# A nanobody against a PucR family regulator

The target was a PucR family transcriptional regulator from Paenibacillus, possibly a single domain of the full protein.

Target sequence: MRRLWQRFAQEDKSGELQQTLQAYYEENGEQRRIAERLAIHRNTLRYRLQRIHEATGKDPKHFRDLYTLMTARWLSALGDKENGSSV

The binder was a nanobody (VHH) of 122 residues, numbered sequentially along the chain rather than by an antibody scheme.

Starting sequence: QVQLVESGGGLVQAGGSLRLSCAASGSTSGIYSVGWYRQAPGKQRELVAVIFSDGTTDYADSVEGRSTISSDNAKNTVYLQLSSLKPEDTAVYYCNADGRAEGTRYGVGSYWGQGTQVTVSS

Predicted complex (target, then binder):
């Protein structure tokens, strides 16, 4: 997952897909609230979620996939390699 | 790469109408949606209207019933018709296109025009 995440992050140069993923997590997948928070239309949100799915092979609408993506994002924010694992 | 150029803004009296144009050029085949946003002085930019590649449209509550978004694919141009204009519609109006980012397989890109000023006098 780590190499795939690095490639995905390089592809997401504007950071918009990563911002969308973070909002999806923080709003508990409530798409109306996510679209309002991002100031985008709900169909634009669906498009971005599809692009995340295509780029990572993980569908944020399924909680295990969302957890996998968020874990990869958080680990990437701490460094390119595992920073000790706890928590 | 997508370039957007807005036109059609200007000064108009309350109750009047304007048609804004957004002409797109460059690699437009990856565009999923084109939207109009506006930003009044001291306020956040807000969505006004959006049209999707499948022809679906939607509008902000503040302009619903007074606006129409449409496209002319032969001219690569999206229009926003505003009518019954009010002083609170005074803002810079921006065209935005969302689609696949050039040079990427999965990236998304958001492209913005320079903006066109709409001023509604009372």
């Amino acid at each position: 997952m780590r190499r795939l995440w690095q490639r995905f992050a390089q592809e997401d140069k504007s950071g918009e897909l990563q911002q969308t993923l973070q909002a999806y997590y923080e709003e508990n997948g409530e798409q109306r609230r996510i679209a309002e928070r991002l100031a985008i239309h709900r169909n634009t949100l669906r498009y971005r979620l599809q692009r995340i799915h295509e780029a990572t092979g993980k569908d944020p609408k399924h909680f295990r996939d969302l957890y996998t993506l968020m874990t990869a994002r958080w680990l990437s924010a701490l460094g390119d390699k595992e920073n000790g694992s706890s928590v | 790469q997508v370039q957007l150029v807005e036109s059609g803004g200007g000064l108009v009296q309350a109750g009047g109408s304007l048609r804004l144009s957004c002409a797109a050029s460059g690699s437009t085949s990856g565009i999923y949606s084109v939207g109009w946003y506006r930003q009044a002085p001291g306020k956040q930019r807000e969505l006004v209207a959006v049209i999707f590649s499948d022809g679906t449209t939607d509008y902000a509550d503040s302009v619903e019933g007074r606006s129409t978004i449409s496209s002319d694919n032969a001219k690569n141009t999206v229009y926003l018709q505003l009518s019954s204009l009010k002083p609170e519609d005074t803002a810079v109006y921006y065209c935005n296109a969302d689609g696949r980012a050039e040079g990427t397989r999965y990236g998304v890109g958001s492209y913005w025009g320079q903006g066109t000023q709409v001023t509604v006098s009372s």

The site covered two stretches of the target, each part helix and part loop: one from E11 to L17, the other from A39 to A55. All structures and binding outcomes were computed rather than measured, and these predictions remain experimentally untested. Each design was made from the best one so far, the parent, and compared with it.

## The face around target H41, T44 and R48

The first design changed F to G at position 52, in the binder's CDR2. With this change, predicted binding was about the same. Neither the starting nanobody nor the variant could be placed reliably on the target, so removing the aromatic ring revealed nothing about contacts. The starting sequence remained the parent.

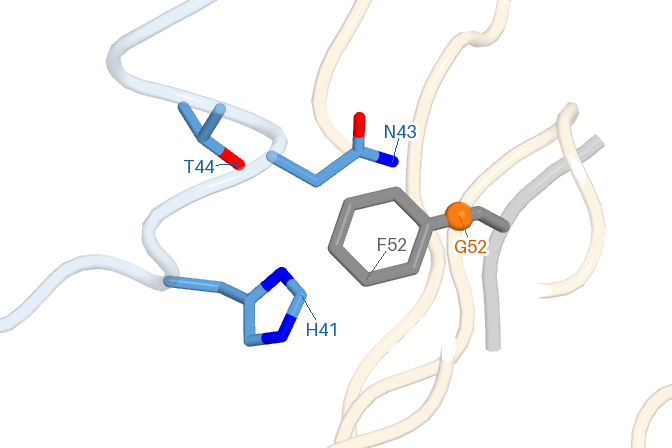
F to G at position 52 with target H41, N43 and T44; in the close-ups, old side chains are gray, new ones orange and target residues blue. In every panel, a dashed line is a polar contact in that particular model; the discussion ignores those that don't recur across predictions.

With S to E at position 33 in CDR1 and D to Q at position 98 in CDR3, predicted affinity rose sharply. A well-defined complex appeared, in which binder E33 hydrogen-bonded to target T44, while binder Q98 packed against T44 and hydrogen-bonded to target R48. Both new side chains are longer and may have reached partners the old ones could not, though their contributions were not separated. This design became the parent.

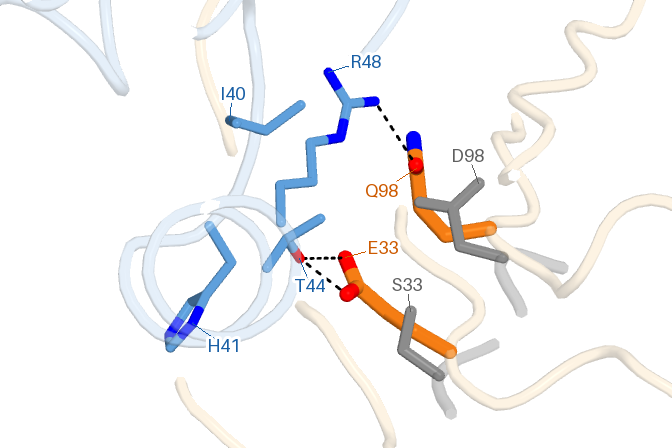
S to E at position 33 and D to Q at position 98, with target I40, H41, T44 and R48.

Predicted affinity after Q to L at position 98: reduced. Leucine rested against target Y47, giving up glutamine's contacts with T44 and R48. Binder Y37 also lost target A39 and I40, while binder E33 gained packing on T44 and binder S110 a hydrogen bond to target E16. A hydrocarbon side chain cannot accept a hydrogen bond from arginine, which plausibly contributed to the decline. Q98 was kept.

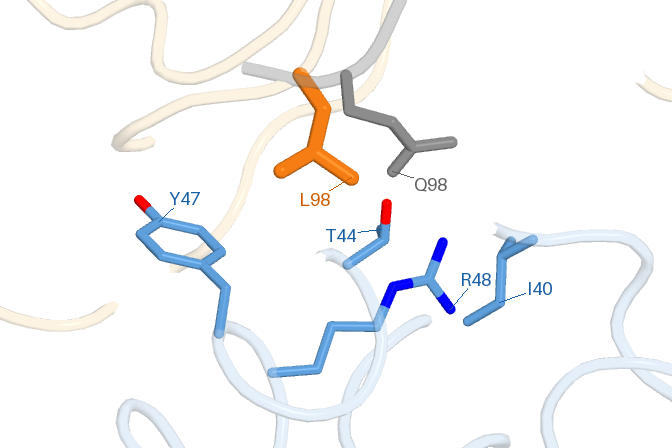
Q to L at position 98, with target I40, T44, Y47 and R48.

## CDR3 and its neighbors along target E11 to L17

Next came F to L at position 52 and V to F at position 108, in CDR3: modeled binding worsened greatly. In the parent, binder F52 lay against target H41 and N43. Binder V108 touched target E16, L17 and Y47, with its backbone bonded to S14. The variant had no dependable binding position. Phenylalanine may have been too bulky for valine's place, but either change could have been responsible, and both were dropped.

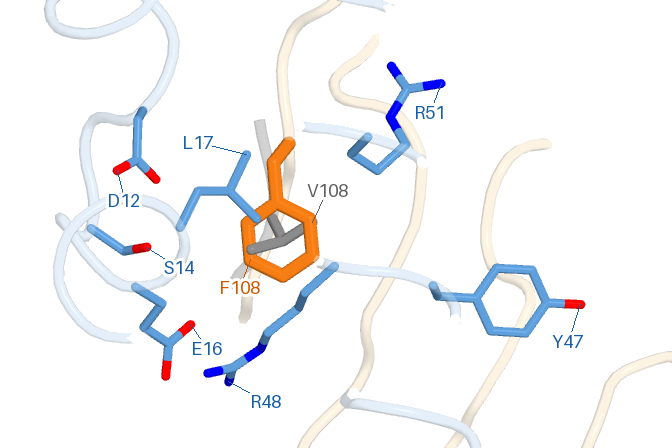
V to F at position 108, with target S14, E16, L17, Y47, R48 and R51.

The binder bearing Y to D at position 32, in CDR1, and T to Q at position 104, in CDR3, was predicted to hold the target far less well than the parent. Binder Y32 had packed against target Y47, whereas T104 only grazed target E11. No credible complex remained. Trading a ring for a short acid seemed the likelier cause, although the pair could not establish that. The parent stood.

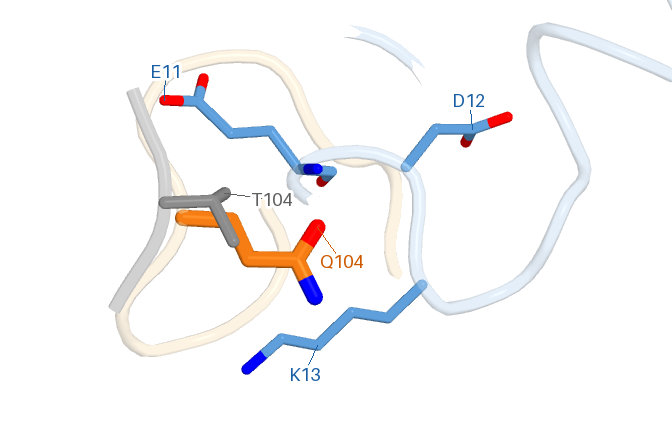
T to Q at position 104, with target E11, D12 and K13.

If T to S at position 104 and G to Y at position 107 were made together, binding would be expected to suffer severely. Both CDR3 residues had only brushed target E11, so the parent's contacts did little to explain why the variant could not be placed. Tyrosine may have needed more room than the loop allowed. Neither change was kept.

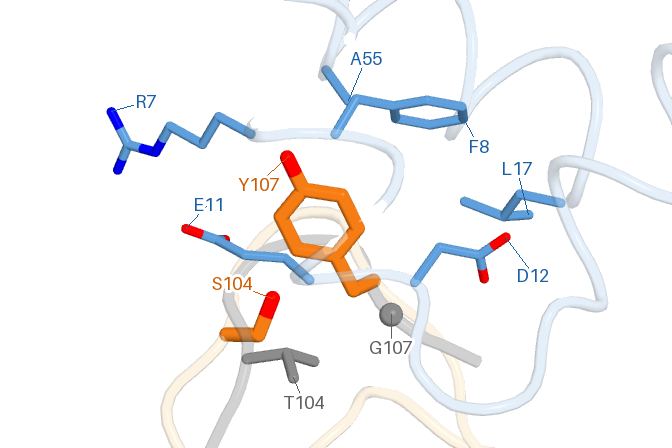
T to S at position 104 and G to Y at position 107, with target R7, F8, E11, D12, L17 and A55.

With G to I at position 107 introduced alone, computed affinity fell steeply. The model again found no convincing arrangement, despite glycine's marginal contact with target E11. Glycine permits backbone angles and close approaches that branched isoleucine does not, so the loop probably relied on its flexibility or small size. G107 stayed.

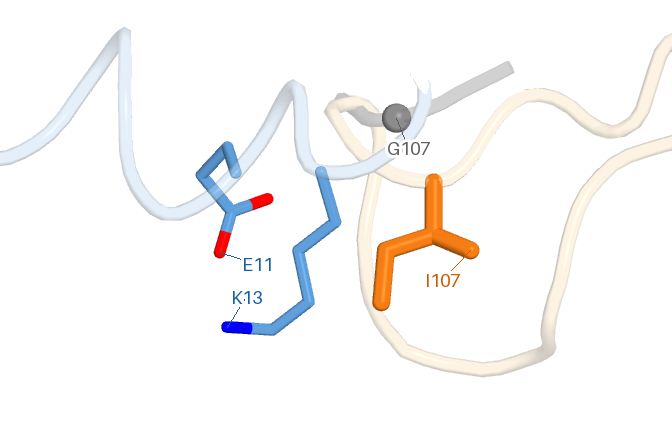
G to I at position 107, overlaid on the parent's pose, with target E11 and K13.

Predicted affinity after F to M at position 52 and V to T at position 108: improved. Binder M52 kept the contact with target N43 but not H41. Threonine, shaped much like valine, preserved the packing on target L17 and Y47 and the backbone bond to S14, and added a hydrogen bond to E16.

The backbones of binder G109 and S110 also bonded to E16, and binder E33 reached target N43, although binder Y37 lost A39 and I40. The richer bonding around E16 was a plausible source of the gain, but neither change was tested alone. Both passed into the new parent.

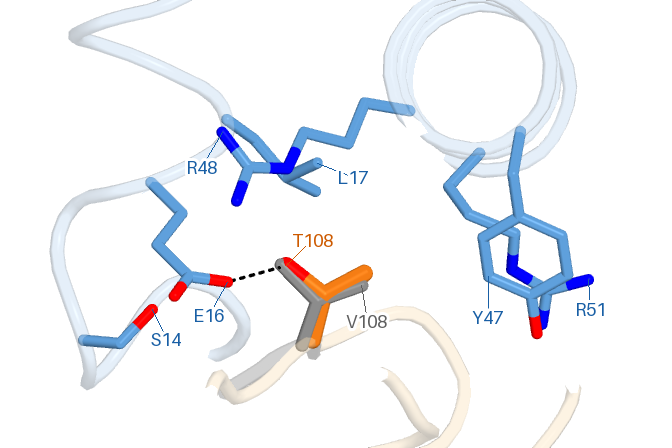
V to T at position 108, with target S14, E16, L17, Y47, R48 and R51.

## Contacts spanning both stretches of the site

The following design paired V to T at position 50, in CDR2, with Y to L at position 106, in CDR3: modeled binding deteriorated badly. Binder V50 had packed on target H41. Binder Y106 had spread across target E11, E54 and A55, its backbone bonded to E11. The variant had no reliable placement. A more polar surface against H41, the loss of a broad ring, or both could have been the cause. The parent was retained.

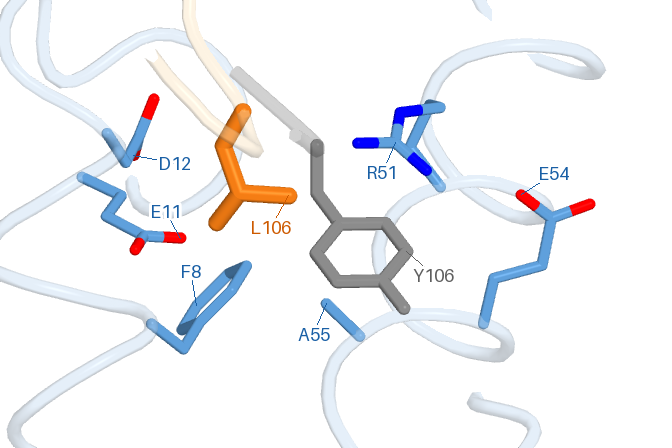
Y to L at position 106, with target F8, E11, D12, R51, E54 and A55.

The binder carrying E to Y at position 33 and S to H at position 110, in CDR3, was expected to bind far more weakly than the parent. Binder E33 had hydrogen-bonded to target N43 and to both side chain and backbone of T44. Binder S110 had used its side chain and backbone to bond to target E16. No well-defined complex formed, perhaps because rings could not reproduce these close polar arrangements. Both changes were discarded.

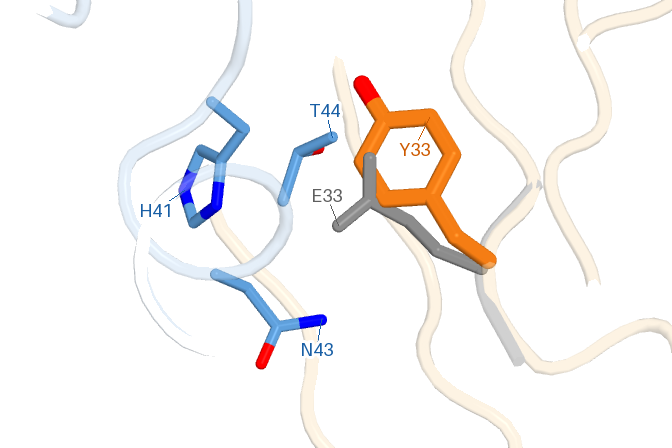
E to Y at position 33, overlaid on the parent's pose, with target H41, N43 and T44.

If D to N at position 58, in CDR2, were combined with T to K at position 104, predicted binding would be heavily compromised. Binder D58 had packed against and hydrogen-bonded to target H41, and T104 now lay against target E11 and K13. The variant could not be positioned with any certainty. Asparagine removed a negative charge near target R42, and lysine put a positive one near K13; either might have hurt. The parent was unchanged.

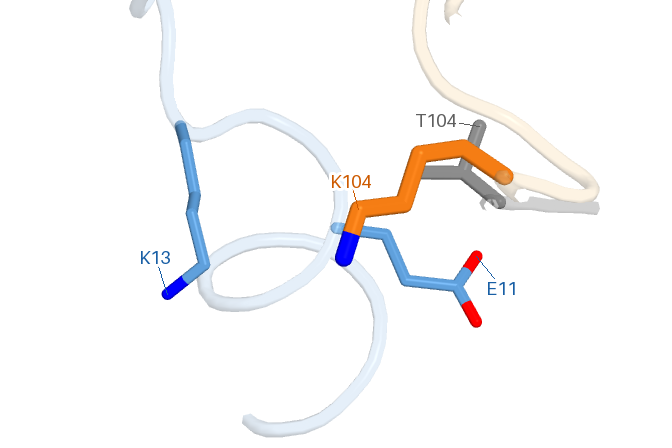
T to K at position 104, with target E11 and K13.

## The CDR3 stretch beside target S14 and E16

With G to A at position 103 and T to S at position 108, predicted affinity dropped a long way. Binder G103 had hardly touched target K13, while T108 had engaged target S14, E16, L17 and Y47. No trustworthy complex was left. Serine keeps the hydroxyl but lacks the methyl group that probably supplied packing, and alanine may have restricted the loop. The two effects could not be told apart, and neither change was adopted.

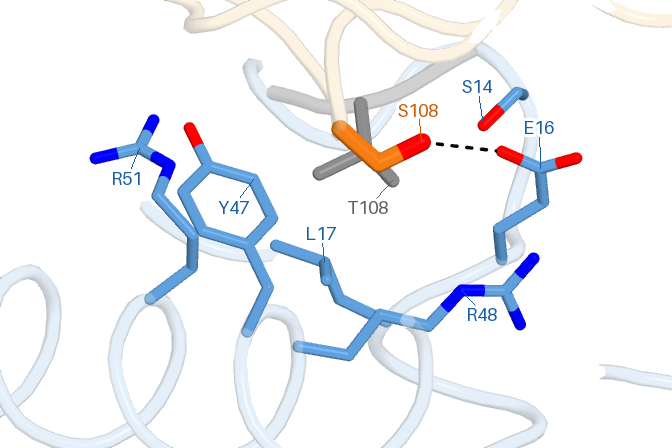
T to S at position 108, with target S14, E16, L17, Y47, R48 and R51.

Computed affinity after G to R at position 109: improved. The binder's backbone bond to target E16 persisted, and binder Y37 regained packing on target A39. The arginine side chain made no direct contact, so the contacts explained little. A positive charge near acidic E16 may have helped, as may a less flexible backbone. This design became the parent.

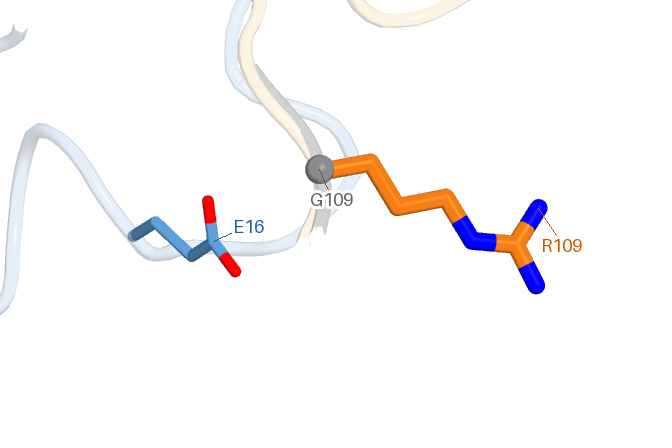
G to R at position 109, with target E16.

Then came R to K at the same position, 109: predicted binding held about steady. Lysine made the same backbone bond to target E16. The result suggested that a long, positive side chain served here without any special need for arginine's guanidinium group. R109 remained in the parent.

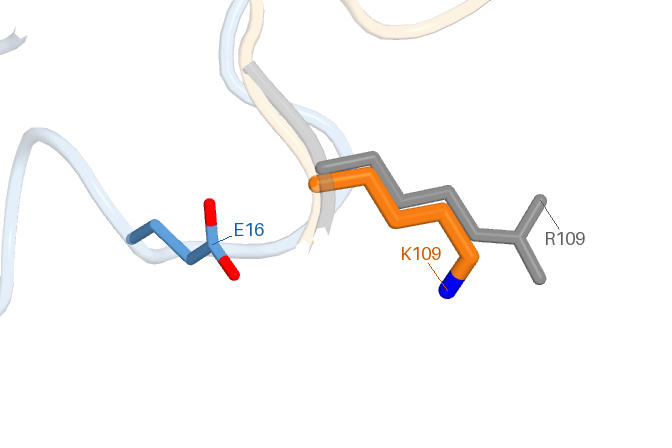
R to K at position 109, with target E16.

## CDR1 against target N43, T44 and Y47

The binder with Y to K at position 32 and G to E at position 107 was predicted to bind much less tightly than the parent. Binder K32 still touched target Y47. Binder E107 packed on target D12 and K13 and bonded to the backbones of K13 and S14, but brought its negative charge close to that of D12.

Binder E33 lost its bond to the target T44 backbone, T104 lost K13, and R105 lost its backbone bond to E11. Repulsion and a disturbed loop may have outweighed the new contacts, though K32 could have contributed. Neither change was kept.

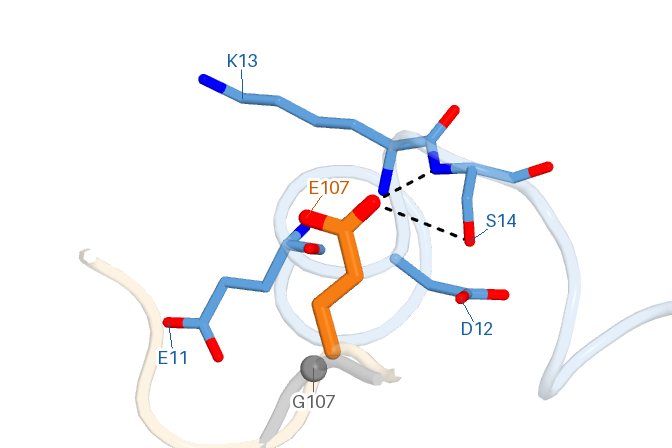
G to E at position 107, with target E11, D12, K13 and S14.

If Y to M at position 32 and R to N at position 105, in CDR3, were made, binding would be expected to weaken. Binder M32 still packed on target Y47, and N105 kept the backbone bond to target E11. However, binder E33 lost its bonds to target N43 and the T44 backbone, and framework L47 of the binder left target H41, while Y37 gained a bond to the target A39 backbone. The tyrosine ring may have helped position neighboring E33, or the lost positive charge may have mattered. The parent stood.

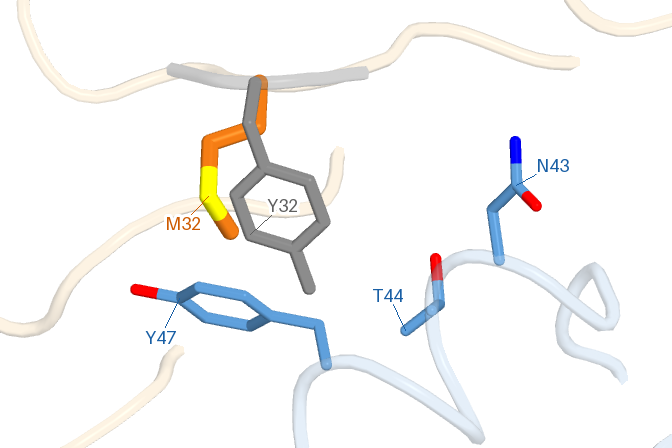
Y to M at position 32, with target N43, T44 and Y47.

With E to A at position 33 and R to L at position 109, modeled affinity fell drastically. The variant had no dependable position on the target. Alanine could not make glutamate's hydrogen bonds to target N43 and T44, whereas leucine could in principle keep the backbone bond to E16. That pointed toward position 33, without clearing position 109. Both changes were dropped.

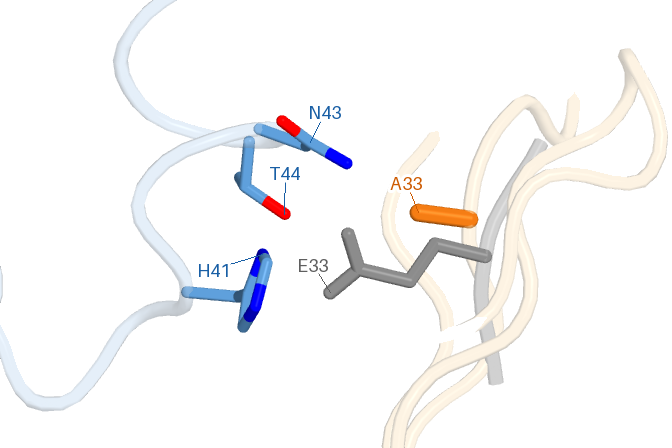
E to A at position 33, with target H41, N43 and T44.

Predicted affinity after E to S at position 33 alone: greatly reduced. Serine just skimmed target T44 and made none of glutamate's hydrogen bonds. Binder T104 also lost target K13, while Y37 gained a bond to the target A39 backbone. This isolated change showed that E33 mattered in the model, presumably through its reach and its carboxylate. E33 was kept.

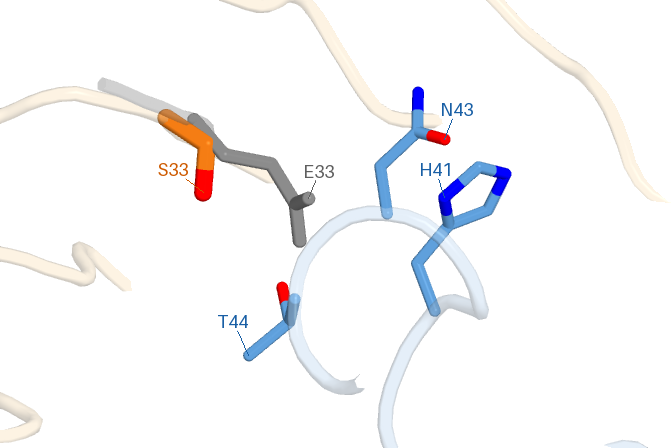
E to S at position 33, with target H41, N43 and T44.

## The whole interface

The best design overall carried five changes: S to E at position 33, F to M at 52, D to Q at 98, V to T at 108 and G to R at 109. It was predicted to bind far better than the start, with a well-defined interface.

Final sequence: QVQLVESGGGLVQAGGSLRLSCAASGSTSGIYEVGWYRQAPGKQRELVAVIMSDGTTDYADSVEGRSTISSDNAKNTVYLQLSSLKPEDTAVYYCNAQGRAEGTRYGTRSYWGQGTQVTVSS

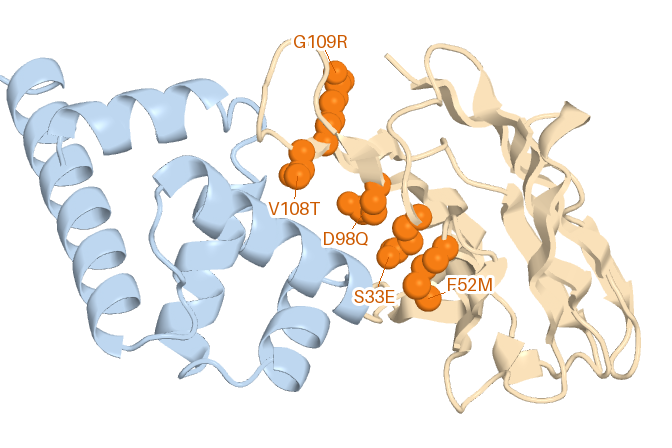
The final complex, with the target pale blue, the binder pale orange and side chains that differ from the start as orange spheres.

The predictions favored long polar side chains at the center of the site: binder E33 for target N43 and T44, and binder Q98 for T44 and R48. They also favored a CDR3 that met target E11, S14 and E16 with backbone hydrogen bonds. There, T108 offered both a hydroxyl and packing on target L17 and Y47, S110 bonded to E16 and R48, and position 109 suited arginine or lysine.

Other supporting contacts were never tested singly. Binder Y32 packed on target Y47, Y106 on E11, E54 and A55, Y37 on A39 and I40, and M52 on N43. Binder L47, V50 and D58 surrounded target H41, and D58 formed a salt bridge with R42.

The predictions argued most directly against shortening E33 to serine, putting leucine at 98, and replacing G107 with a bulky residue. Paired changes also counseled caution over an acid near target D12, a large ring at 108, and removing the tyrosines at 32 or 106.